# Walking through an antibody interface on a pyridoxamine 5'-phosphate oxidase N-terminal domain-containing protein

The target is a pyridoxamine 5'-phosphate oxidase N-terminal domain-containing protein from Chloroflexota, and the binder is an antibody Fv with a heavy and a light chain.

Target sequence: MKFQEIGNPTYIALETFRKSGEGVVTPVWVTAENGKLYVWTLANSGKAKRIRNNGRVRIAISDARGNPKSEWVEARARVLSDPAEDQKQRERLAKKYGWQFHLFNLMGRFSRNQADHVVLEITEA

Starting binder, heavy then light: VH: EVQLVESGGGLVQPGGSLRLSCAASGFTSSYYMTHWVRQAPGKGLEWVASIFENGRFLSYADSVKGRFTISADTSKNTAYLQMNSLRAEDTAVYYCARDEFEFGDSGIVAPAFQYWGQGTLVTVSS VL: DIQMTQSPSSLSASVGDRVTITCRASQSVGNYLAWYQQKPGKAPKLLIYSADTLASGVPSRFSGSRSGTDFTLTISSLQPEDFATYYCQQEDDDGLWTFGQGTKVEIK

Structure prediction before any mutation:
């Protein structure tokens, strides 16, 4: 299966790797633009930390619980911390996920512990 | 064991009012919405209204907008539906339902209406 | 406004049959569609959410899929407890929910 065949699904299963080589799979929201995929995540998340150490990832189309519905595709990820990229991703998420993204924003405004987010840019290996 | 229990249904004349309650017990999640869904005799399901927390998000079907008010008292684990200016077409079994969210680092898992009460009957008749 | 059209409105089937129910959105809409089962005198029960994700405790003979604006619930081998009415439900981007009109599955 080719990277471009992932398309713009509701969820992907994203596998990131520990230093040991062990894979960690999580379901994530994803957006697609200009042949690349983007994932918004907490800056201190395990997946962000793992990608900073090792940009190799695998992705598959998945259900909401991360069960693969496609073959796995090898890819590369990098962390984008630029505020302009964060704003772009927020706009993409609002368009794609609607009121559920607005709920996520409400929780952020309600929480006194404001955690920064980063954007994971995922490209063909 | 989790449970939702509706109460407050009954017979009321057109133009009248009723207040329904949805009492929740056994739930441990802090992240959920409460919904009211009605079903007229022999008919399908119709969504009525939804609330997040104590009103941080509110949504109403056009058919009830301006007549019904959804509210919640989280200290009592109870949601309410205040129904005013009732019409014959409001006759239905009214269910409350609950949609619990899982917030992750990278999005929300939002199963639809996972939990339902057994319903309370509202009859609007002369 | 989004309308959800289920087909068929009813069907007759035998135990062991493969049953397929379709829900069509009037336009391309929201990311979330759910399927519910309802037996007479009972509250609905969630089967499938997000078009294809099986709810906790639901048997694996139930599955959901999407093709464009068409959503399908499949029961791979109908069991006696599966005779019920089935509803799809769409959530739009503005936090409005719409149910299909229902499909009654009856014993043949």
């Amino acid at each position: 299966m080719k990277f471009q065949e992932i398309g713009n699904p509701t969820y992907i299963a994203l596998e990131t790797f520990r230093k040991s080589g062990e894979g960690v799979v999580t379901p994530v929201w994803v957006t697609a633009e200009n042949g690349k995929l983007y994932v918004w995540t907490l800056a201190n998340s395990g997946k962000a930390k793992r990608i900073r150490n090792n940009g190799r990832v695998r992705i598959a189309i998945s259900d909401a619980r991360g069960n693969p519905k496609s073959e796995w595709v090898e890819a590369r990820a990098r962390v984008l911390s630029d505020p302009a990229e964060d704003q772009k991703q927020r706009e993409r998420l609002a368009k794609k996920y609607g009121w559920q993204f607005h709920l996520f924003n409400l929780m952020g405004r309600f929480s006194r512990n404001q955690a920064d987010h980063v954007v994971l840019e995922i490209t063909e290996a | 064991e989790v449970q939702l229990v509706e109460s407050g249904g009954g017979l009321v004349q057109p133009g009248g009012s009723l207040r329904l309650s949805c009492a929740a017990s056994g739930f441990t999640s802090s992240y959920y919405m409460t919904h009211w869904v009605r079903q007229a005799p022999g008919k399908g399901l119709e969504w009525v209204a939804s609330i997040f927390e104590n009103g941080r998000f509110l949504s109403y079907a056009d058919s009830v907008k301006g007549r019904f008010t959804i509210s919640a008292d989280t200290s009592k684990n109870t949601a309410y539906l205040q129904m005013n200016s009732l019409r014959a077409e409001d006759t239905a079994v009214y269910y409350c339902a609950r949609d619990e969210f899982e917030f992750g680092d990278s999005g929300i898992v939002a199963p639809a209406f996972q939990y339902w009460g057994q319903g309370t009957l509202v009859t609007v008749s002369s | 406004d989004i309308q959800m059209t289920q087909s068929p409105s009813s069907l007759s089937a035998s135990v062991g049959d493969r049953v397929t129910i379709t829900c069509r959105a009037s336009q391309s809409v929201g990311n979330y569609l759910a399927w519910y089962q309802q037996k007479p005198g009972k509250a609905p029960k969630l089967l499938i959410y997000s078009a294809d994700t099986l709810a906790s405790g639901v048997p694996s003979r139930f599955s959901g899929s999407r093709s464009g604006t068409d959503f399908t619930l499949t029961i791979s081998s109908l069991q006696p407890e599966d005779f019920a009415t089935y509803y799809c439900q769409q959530e739009d981007d503005d936090g409005l929910w719409t149910f299909g009109q229902g499909t009654k599955v009856e014993i043949k």

Every structure and every binding effect described here was computed with a model, not measured at the bench. Residues are numbered sequentially along each chain.

## Heavy G104->L with light D93->N

The first candidate carries two substitutions. Heavy G104, in CDR-H3, makes only slight contact with the target's F104. Light D93, in CDR-L3, pairs backbone to backbone with the target's W99. Owing to G104->L and D93->N together, the complex is predicted to strengthen by a large margin, and this candidate becomes the best design so far. L104 now lightly touches the target's P27, while N93 keeps the W99 pairing and also rests against G98. The asparagine removes a negative charge, but these modest contact changes do not fully explain so large a gain, nor show which substitution matters more.

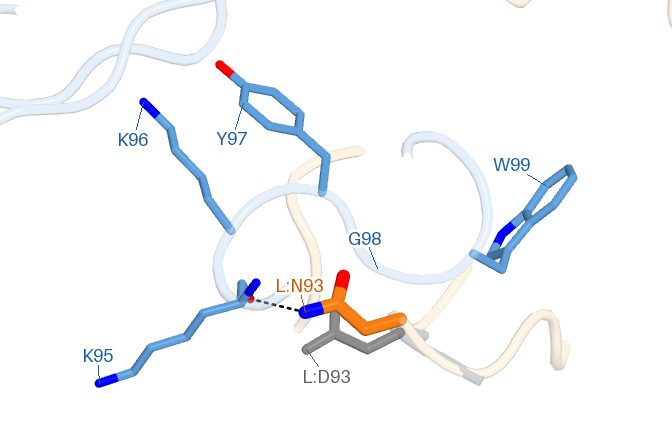
Light D93->N, with the old side chain gray, the new one orange and target residues K95, K96, Y97, G98 and W99 blue. Only one of the repeated predictions is pictured each time, with dashes for its possible hydrogen bonds; a bond that most other predictions lack is treated as absent in the text.

## Light T53->S with light N93->V

Light T53, in CDR-L2, sits against the target's D63 and A64, and its side chain hydrogen-bonds to the backbone of A64. N93 has the G98 and W99 contacts just described. Set against the best design so far, the T53->S, N93->V candidate is predicted to bind worse, so it is not carried forward. S53 grazes the target's D63 and K69 without the hydrogen bond, whereas V93 keeps both of N93's contacts. Heavy D105 also loses its hold on the target's L42 and S45. The smaller serine probably fills its spot less well, though the valine may contribute.

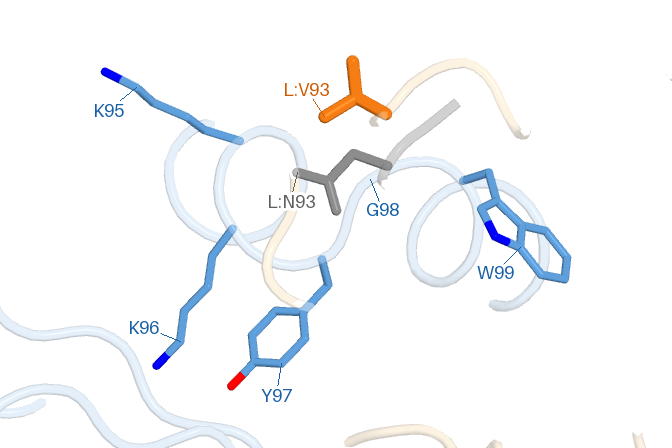
Light N93->V beside target residues K95, K96, Y97, G98 and W99.

## Heavy L104->G with heavy D105->E

This candidate returns heavy position 104 to glycine, giving up the light touch on the target's P27. Its neighbor D105 forms a salt bridge with the target's K47, sits against L42 and S45, and pairs with L42 through the backbone. If L104->G and D105->E are made, binding to the target is predicted to be poorer, and the best design so far stands. E105 keeps the salt bridge and the side-chain contacts but loses the backbone pairing. The longer acid may disturb the loop slightly; the loss of leucine could matter as well, and the pair cannot be separated.

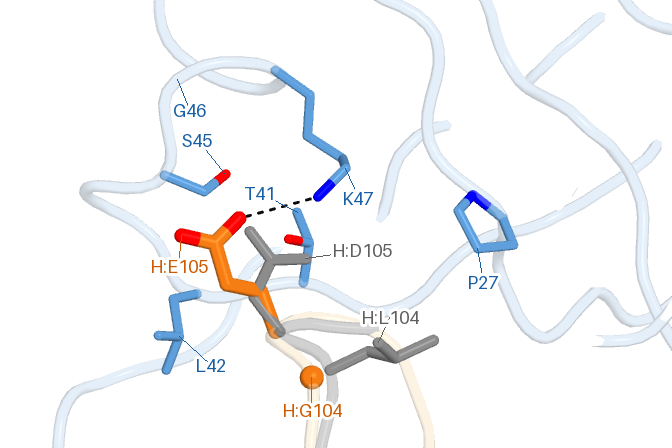
Heavy D105->E and L104->G near target residues P27, T41, L42, S45, G46 and K47.

## Light Y49->W with light N93->Q

Light Y49 is a framework residue that hydrogen-bonds to the target's R65. N93 again lies by G98 and W99. Modeling suggests that, upon Y49->W and N93->Q, the binder loses affinity for the target, so the previous best is kept. W49 moves onto the target's A64 and drops the R65 bond. Q93 keeps its earlier contacts and adds a side-chain hydrogen bond to the backbone of K95. Since Q93 gains on paper, the lost polar contact at R65 is a plausible cause, but not a proven one.

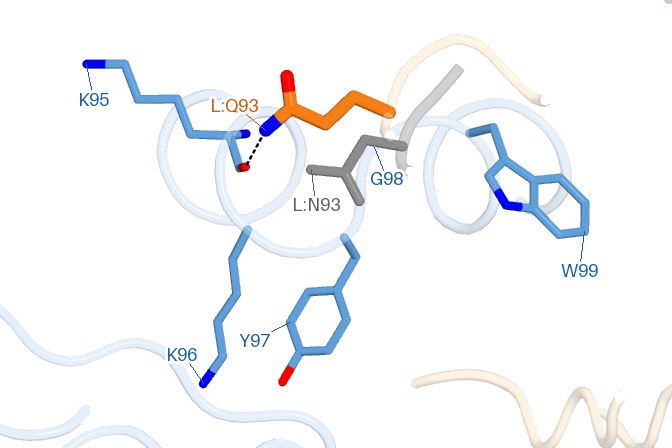
Light N93->Q beside target residues K95, K96, Y97, G98 and W99.

## Light D52->E with light D94->L

In the best design so far, light D52 of CDR-L2 rests against the target's D63, and light D94 of CDR-L3 has a marginal contact with W99. Within the binder, the D52->E and D94->L changes are predicted to decrease affinity for the target, and neither is retained. E52 reaches the target's K69 and forms a salt bridge, while L94 touches W99 no more than before. The new salt bridge clearly does not rescue the candidate. Elsewhere, light Y32 loses a hydrogen bond to the target's W29 and T53 moves off A64, but the contacts do not settle the cause.

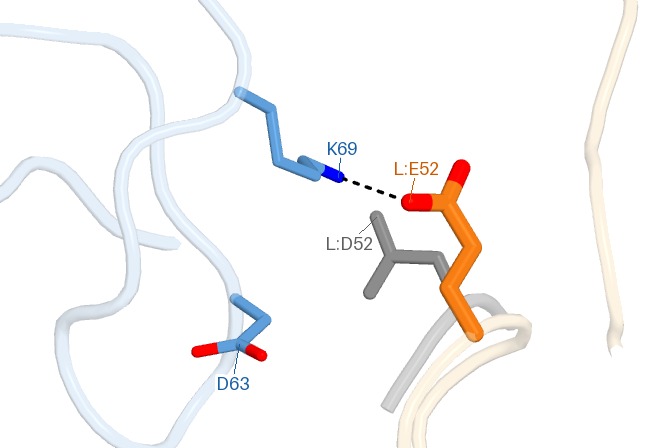
Light D52->E facing target residues D63 and K69.

## Heavy G107->F

Heavy G107 lies in CDR-H3, just brushing the target's W29. For the G107->F variant, predicted target affinity is much lower than that of the best design so far, which remains in place. F107 makes broad contact with the target's Y11, P27, V28 and W29. In exchange, neighboring S106 loses its backbone pairing with W29, D105 leaves L42, and heavy F52 leaves L103. A bulky ring where there was no side chain probably pushes the loop out of its better arrangement.

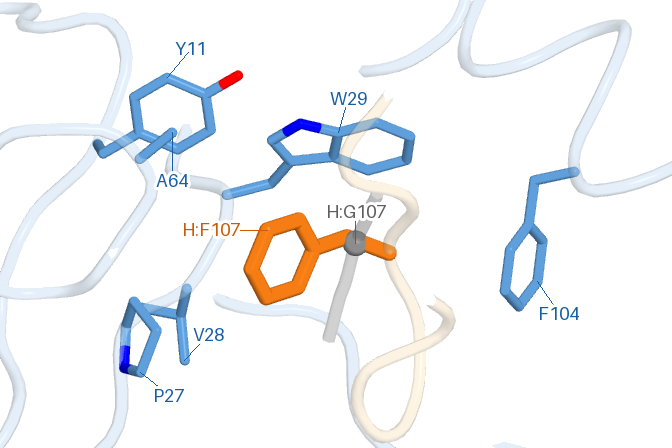
Heavy G107->F among target residues Y11, P27, V28, W29, A64 and F104.

## Light E91->Y

Light E91, in CDR-L3, hydrogen-bonds to the target's W99 and Q100 and lies against W99. Owing to E91->Y, the complex is predicted to weaken, and glutamate stays in the best design so far. Y91 has only glancing contact with W99 and Q100, and both hydrogen bonds disappear. Swapping a compact acid for a large aromatic ring likely sacrifices polar contacts that the ring does not replace here.

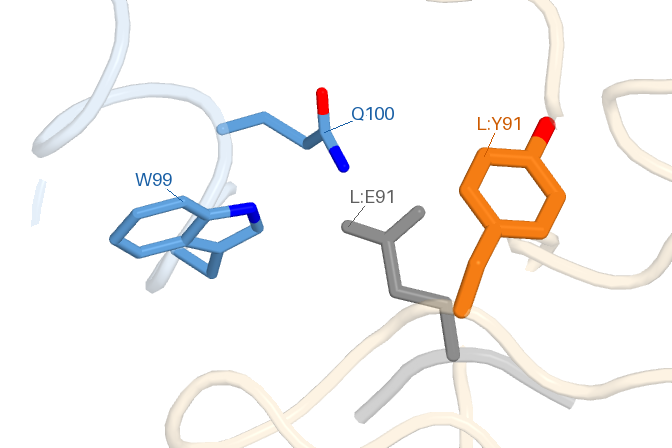
Light E91->Y next to target residues W99 and Q100.

## Light T53->Y

T53 returns, this time alone, with its contacts to the target's D63 and A64 and its hydrogen bond to the A64 backbone. Judged against the best design so far, the T53->Y candidate is predicted to bind worse and is set aside. Y53 still lies against D63 but loses A64 altogether. Tyrosine has a hydroxyl too, so size is the likelier problem: the larger side chain does not recover threonine's hydrogen bond.

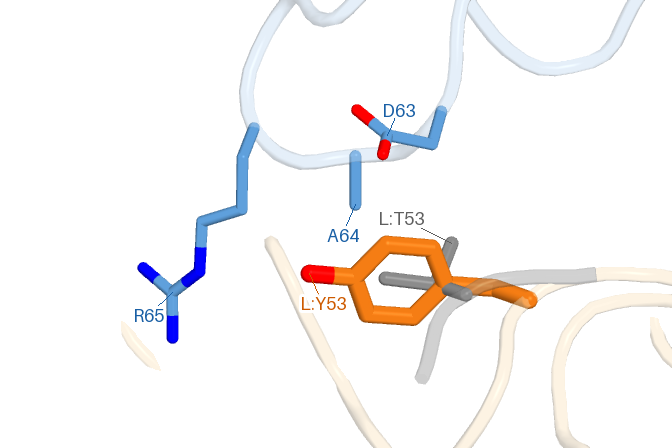
Light T53->Y near target residues D63, A64 and R65.

## Heavy G107->F with heavy A110->Y

Here G107->F reappears alongside a second CDR-H3 substitution at A110, which has a faint contact with the target's Q100. If both are made, binding to the target is predicted to be much poorer, so the best design so far does not change. F107 covers the same four target residues as before, and Y110 settles against W99 and Q100. Yet S106 loses its backbone pairing with W29 and its hydrogen bonds to T41 and K47. Bulk in this loop again seems to cost more than its added contact returns, though the share due to A110->Y is unknown.

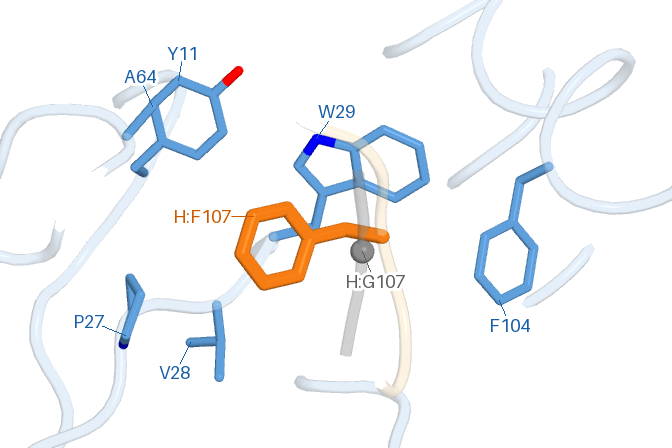
Heavy G107->F among target residues Y11, P27, V28, W29, A64 and F104.

## Light E91->L with light G95->W

E91 holds its hydrogen bonds to the target's W99 and Q100; G95, also in CDR-L3, barely meets W99. Modeling suggests that, upon E91->L and G95->W, the binder loses affinity for the target, and the earlier design is kept. L91 still lies against W99 but has no polar side chain with which to hydrogen-bond. W95 contacts W99 and H102, while heavy M33 and F57 both come away from W99. The lost polar contacts may explain the drop, but the bulky tryptophan cannot be ruled out.

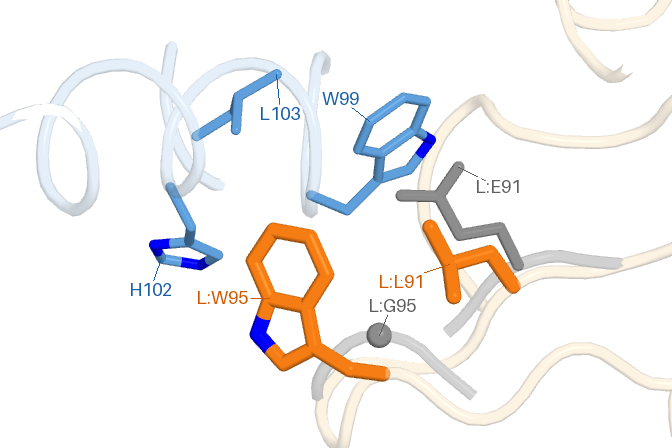
Light E91->L and G95->W near target residues W99, H102 and L103, with the old binder laid onto the new pose.

## Heavy S106->D with light S50->I

Heavy S106, in CDR-H3, lies against the target's V28, pairs with W29 through the backbone, and hydrogen-bonds to T41 and K47. Light S50, in CDR-L2, skims Y11 and A64. Within the binder, the S106->D and S50->I changes are predicted to decrease affinity for the target sharply; neither is carried forward. D106 gains a salt bridge with K47 and hydrogen bonds to T41, H117 and the L42 backbone, and I50 sits against T10 and Y11. However, the W29 pairing is gone. The larger, charged side chain may displace a loop that suits serine, though S50->I could share the blame.

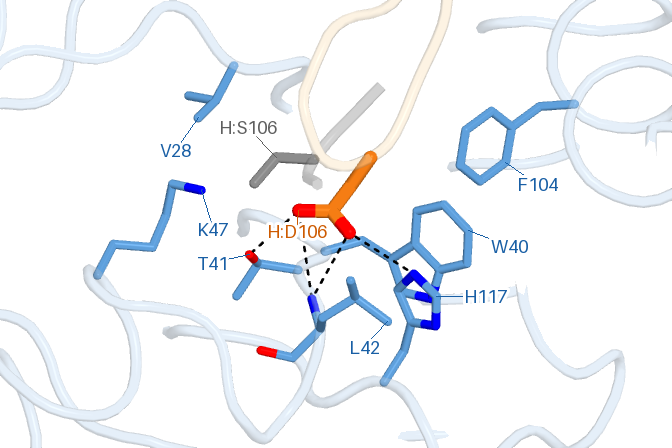
Heavy S106->D among target residues V28, W40, T41, L42, K47, F104 and H117.

## Light Y49->N

Light Y49 is tested alone, starting from its hydrogen bond to the target's R65. For the Y49->N variant, predicted target affinity is lower than that of the best design so far, so tyrosine remains. N49 makes no lasting contact with the target. Asparagine is polar but smaller, and it probably falls short of the arginine. Heavy D105 also loses its backbone pairing with the target's L42.

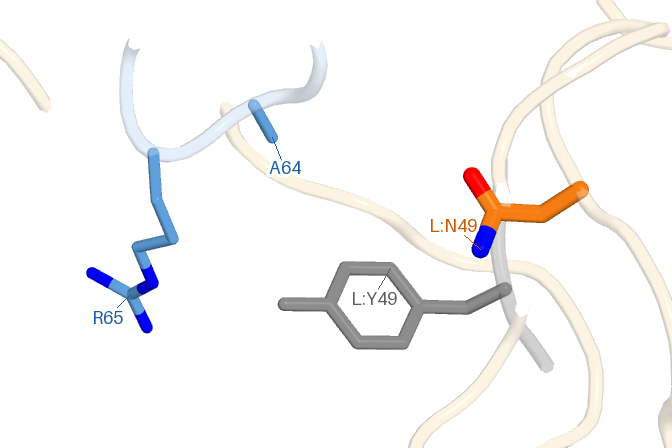
Light Y49->N beside target residues A64 and R65.

## Light G95->M

Light G95 is also revisited alone, from its marginal contact with the target's W99. Owing to G95->M, the complex is predicted to strengthen, and the candidate becomes the best design so far. M95 lies firmly against W99, while heavy F57 shifts from W99 to the target's L103 and L106. A flexible, nonpolar side chain likely suits the broad aromatic surface of W99.

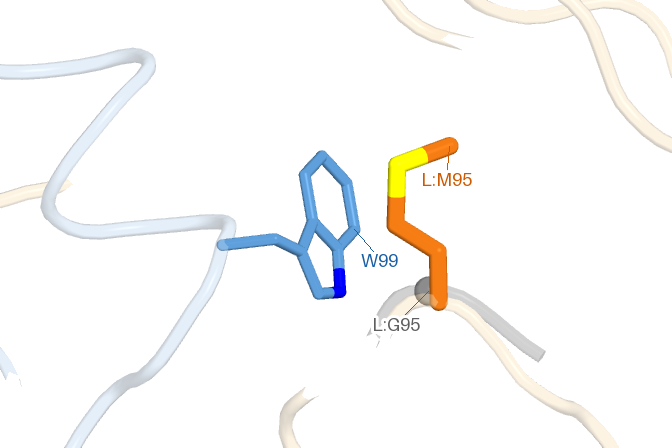
Light G95->M against target residue W99.

## Heavy L104->F with light M95->L

Heavy L104 now rests against the target's P27, and light M95 against W99. Set beside the best design so far, the L104->F, M95->L candidate is predicted to bind far worse and is dropped. The heavy chain's new F104 leaves P27 and only skims the target's own F104, while L95 keeps its W99 contact. The larger ring may fit poorly where leucine sat, but M95->L might also contribute.

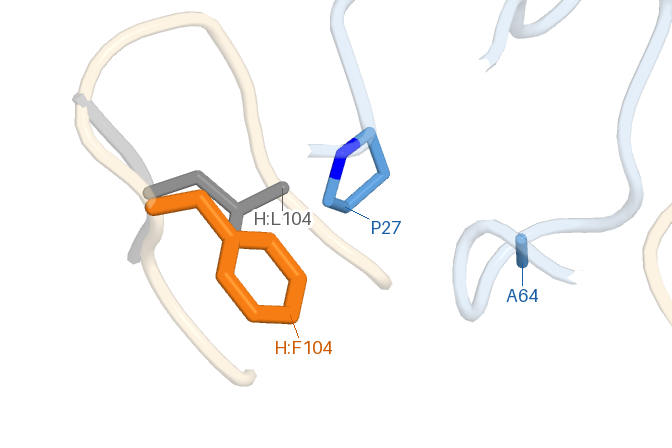
Heavy L104->F near target residues P27 and A64.

## Heavy F101->L with light G30->L

Heavy F101, in CDR-H3, lies against the target's W99 and L103, whereas light G30, in CDR-L1, has no lasting contact. If F101->L and G30->L are made, binding to the target is predicted to be better, and this candidate becomes the best design so far. L101 retains only a slight touch on L103, but L30 covers the target's K96 and Y97. The new nonpolar contact from L30 is the likelier source of the gain, although the two substitutions were not separated.

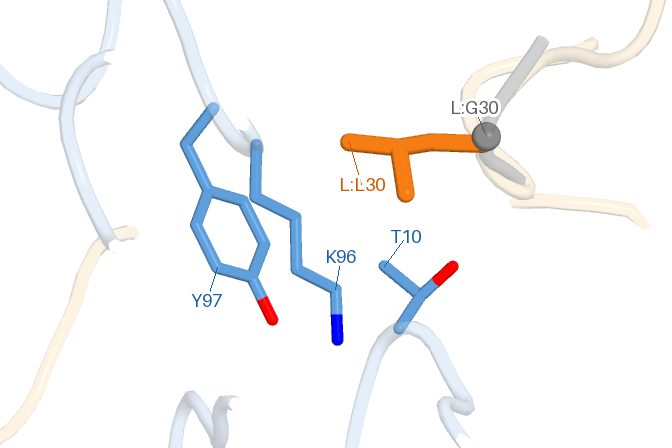
Light G30->L beside target residues T10, K96 and Y97.

## Heavy V109->I with light D52->M

Heavy V109, in CDR-H3, lightly touches the target's Y11, A64 and R65. Light D52 now sits against D63 and K69 and forms a salt bridge with K69. Modeling suggests that, upon V109->I and D52->M, the binder retains about the same affinity for the target; with no gain, the existing best is kept. I109 fits more closely against A64 and R65, while M52 still covers D63 and K69 without the salt bridge. Added nonpolar contact may offset the lost charge pairing.

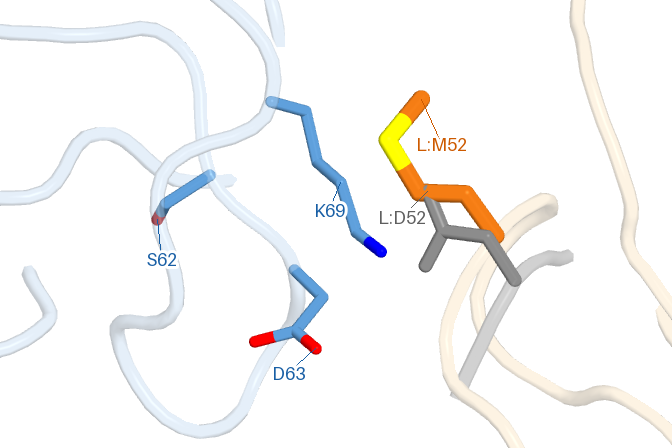
Light D52->M near target residues S62, D63 and K69.

## Heavy Y31->I with light Y49->N

Heavy Y31, in CDR-H1, rests against the target's M107, and light Y49 again hydrogen-bonds to R65. Within the binder, the Y31->I and Y49->N changes are predicted to decrease affinity for the target greatly, so neither is adopted. I31 and N49 both lack a lasting target contact. Losing two tyrosine contacts at once is a reasonable explanation, though the share due to Y31->I is not isolated.

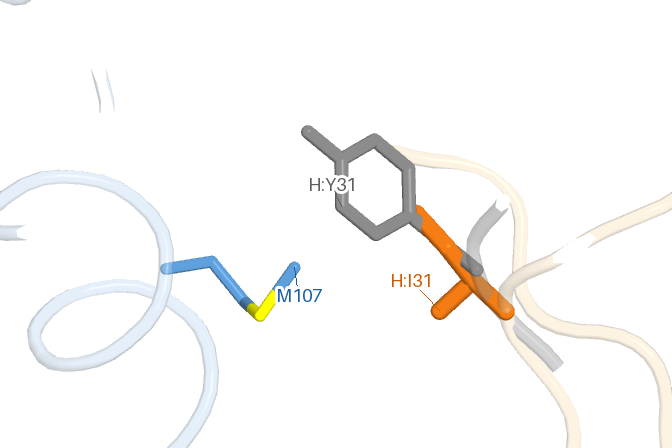
Heavy Y31->I near target residue M107.

## The final design

The overall best is the F101->L, G30->L candidate. Relative to the start, it carries heavy F101->L and G104->L, and light G30->L, D93->N and G95->M. Its predicted binding is far better than the starting design's.

Final binder, heavy then light: VH: EVQLVESGGGLVQPGGSLRLSCAASGFTSSYYMTHWVRQAPGKGLEWVASIFENGRFLSYADSVKGRFTISADTSKNTAYLQMNSLRAEDTAVYYCARDELEFLDSGIVAPAFQYWGQGTLVTVSS VL: DIQMTQSPSSLSASVGDRVTITCRASQSVLNYLAWYQQKPGKAPKLLIYSADTLASGVPSRFSGSRSGTDFTLTISSLQPEDFATYYCQQEDNDMLWTFGQGTKVEIK

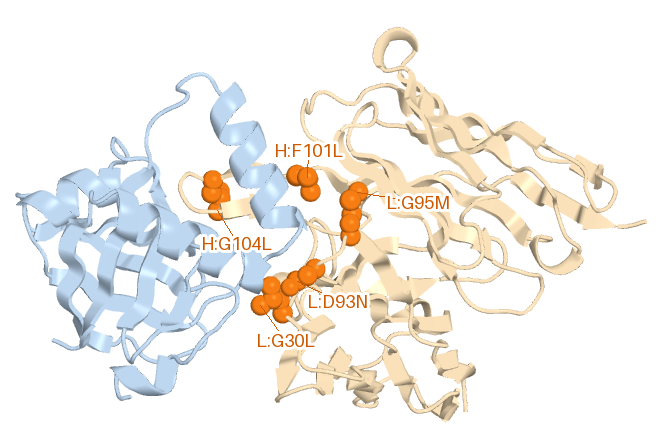
The whole final complex, with the target pale blue, the binder pale orange and the side chains that differ from the start shown as orange spheres.

## What this target wants from a binder

The predictions favor a nonpolar, flexible light-chain residue against the target's W99: methionine at light 95 helps on its own. Leucine at light 30, over K96 and Y97, also looks useful, though it arrived with F101->L. Close by, light E91 should keep its polar contacts with W99 and Q100, since neither tyrosine nor leucine fares well there.

Around the target's A64 and R65, the predictions favor light T53 and Y49. Tyrosine at 53 and asparagine at 49 each weaken predicted binding alone. Light N93 is a sound choice, but its rivals were only tried alongside other changes.

In CDR-H3, small residues matter where the loop runs close to the target. Phenylalanine at heavy 107 is strongly disfavored, and serine at 106 appears preferable to aspartate, with some doubt because S50->I came too. Leucine at 104 beats glycine and phenylalanine, though always in paired tests. Heavy D105 suits the target's K47, but a salt bridge is no guarantee: the one gained by E52 did not help, and D52->M cost nothing overall when paired with V109->I.

The broader lesson is to avoid counting new contacts in isolation. Several bulky or charged side chains gain neighbors here, yet are predicted to weaken the complex, often as backbone pairings with W29 or L42 are lost.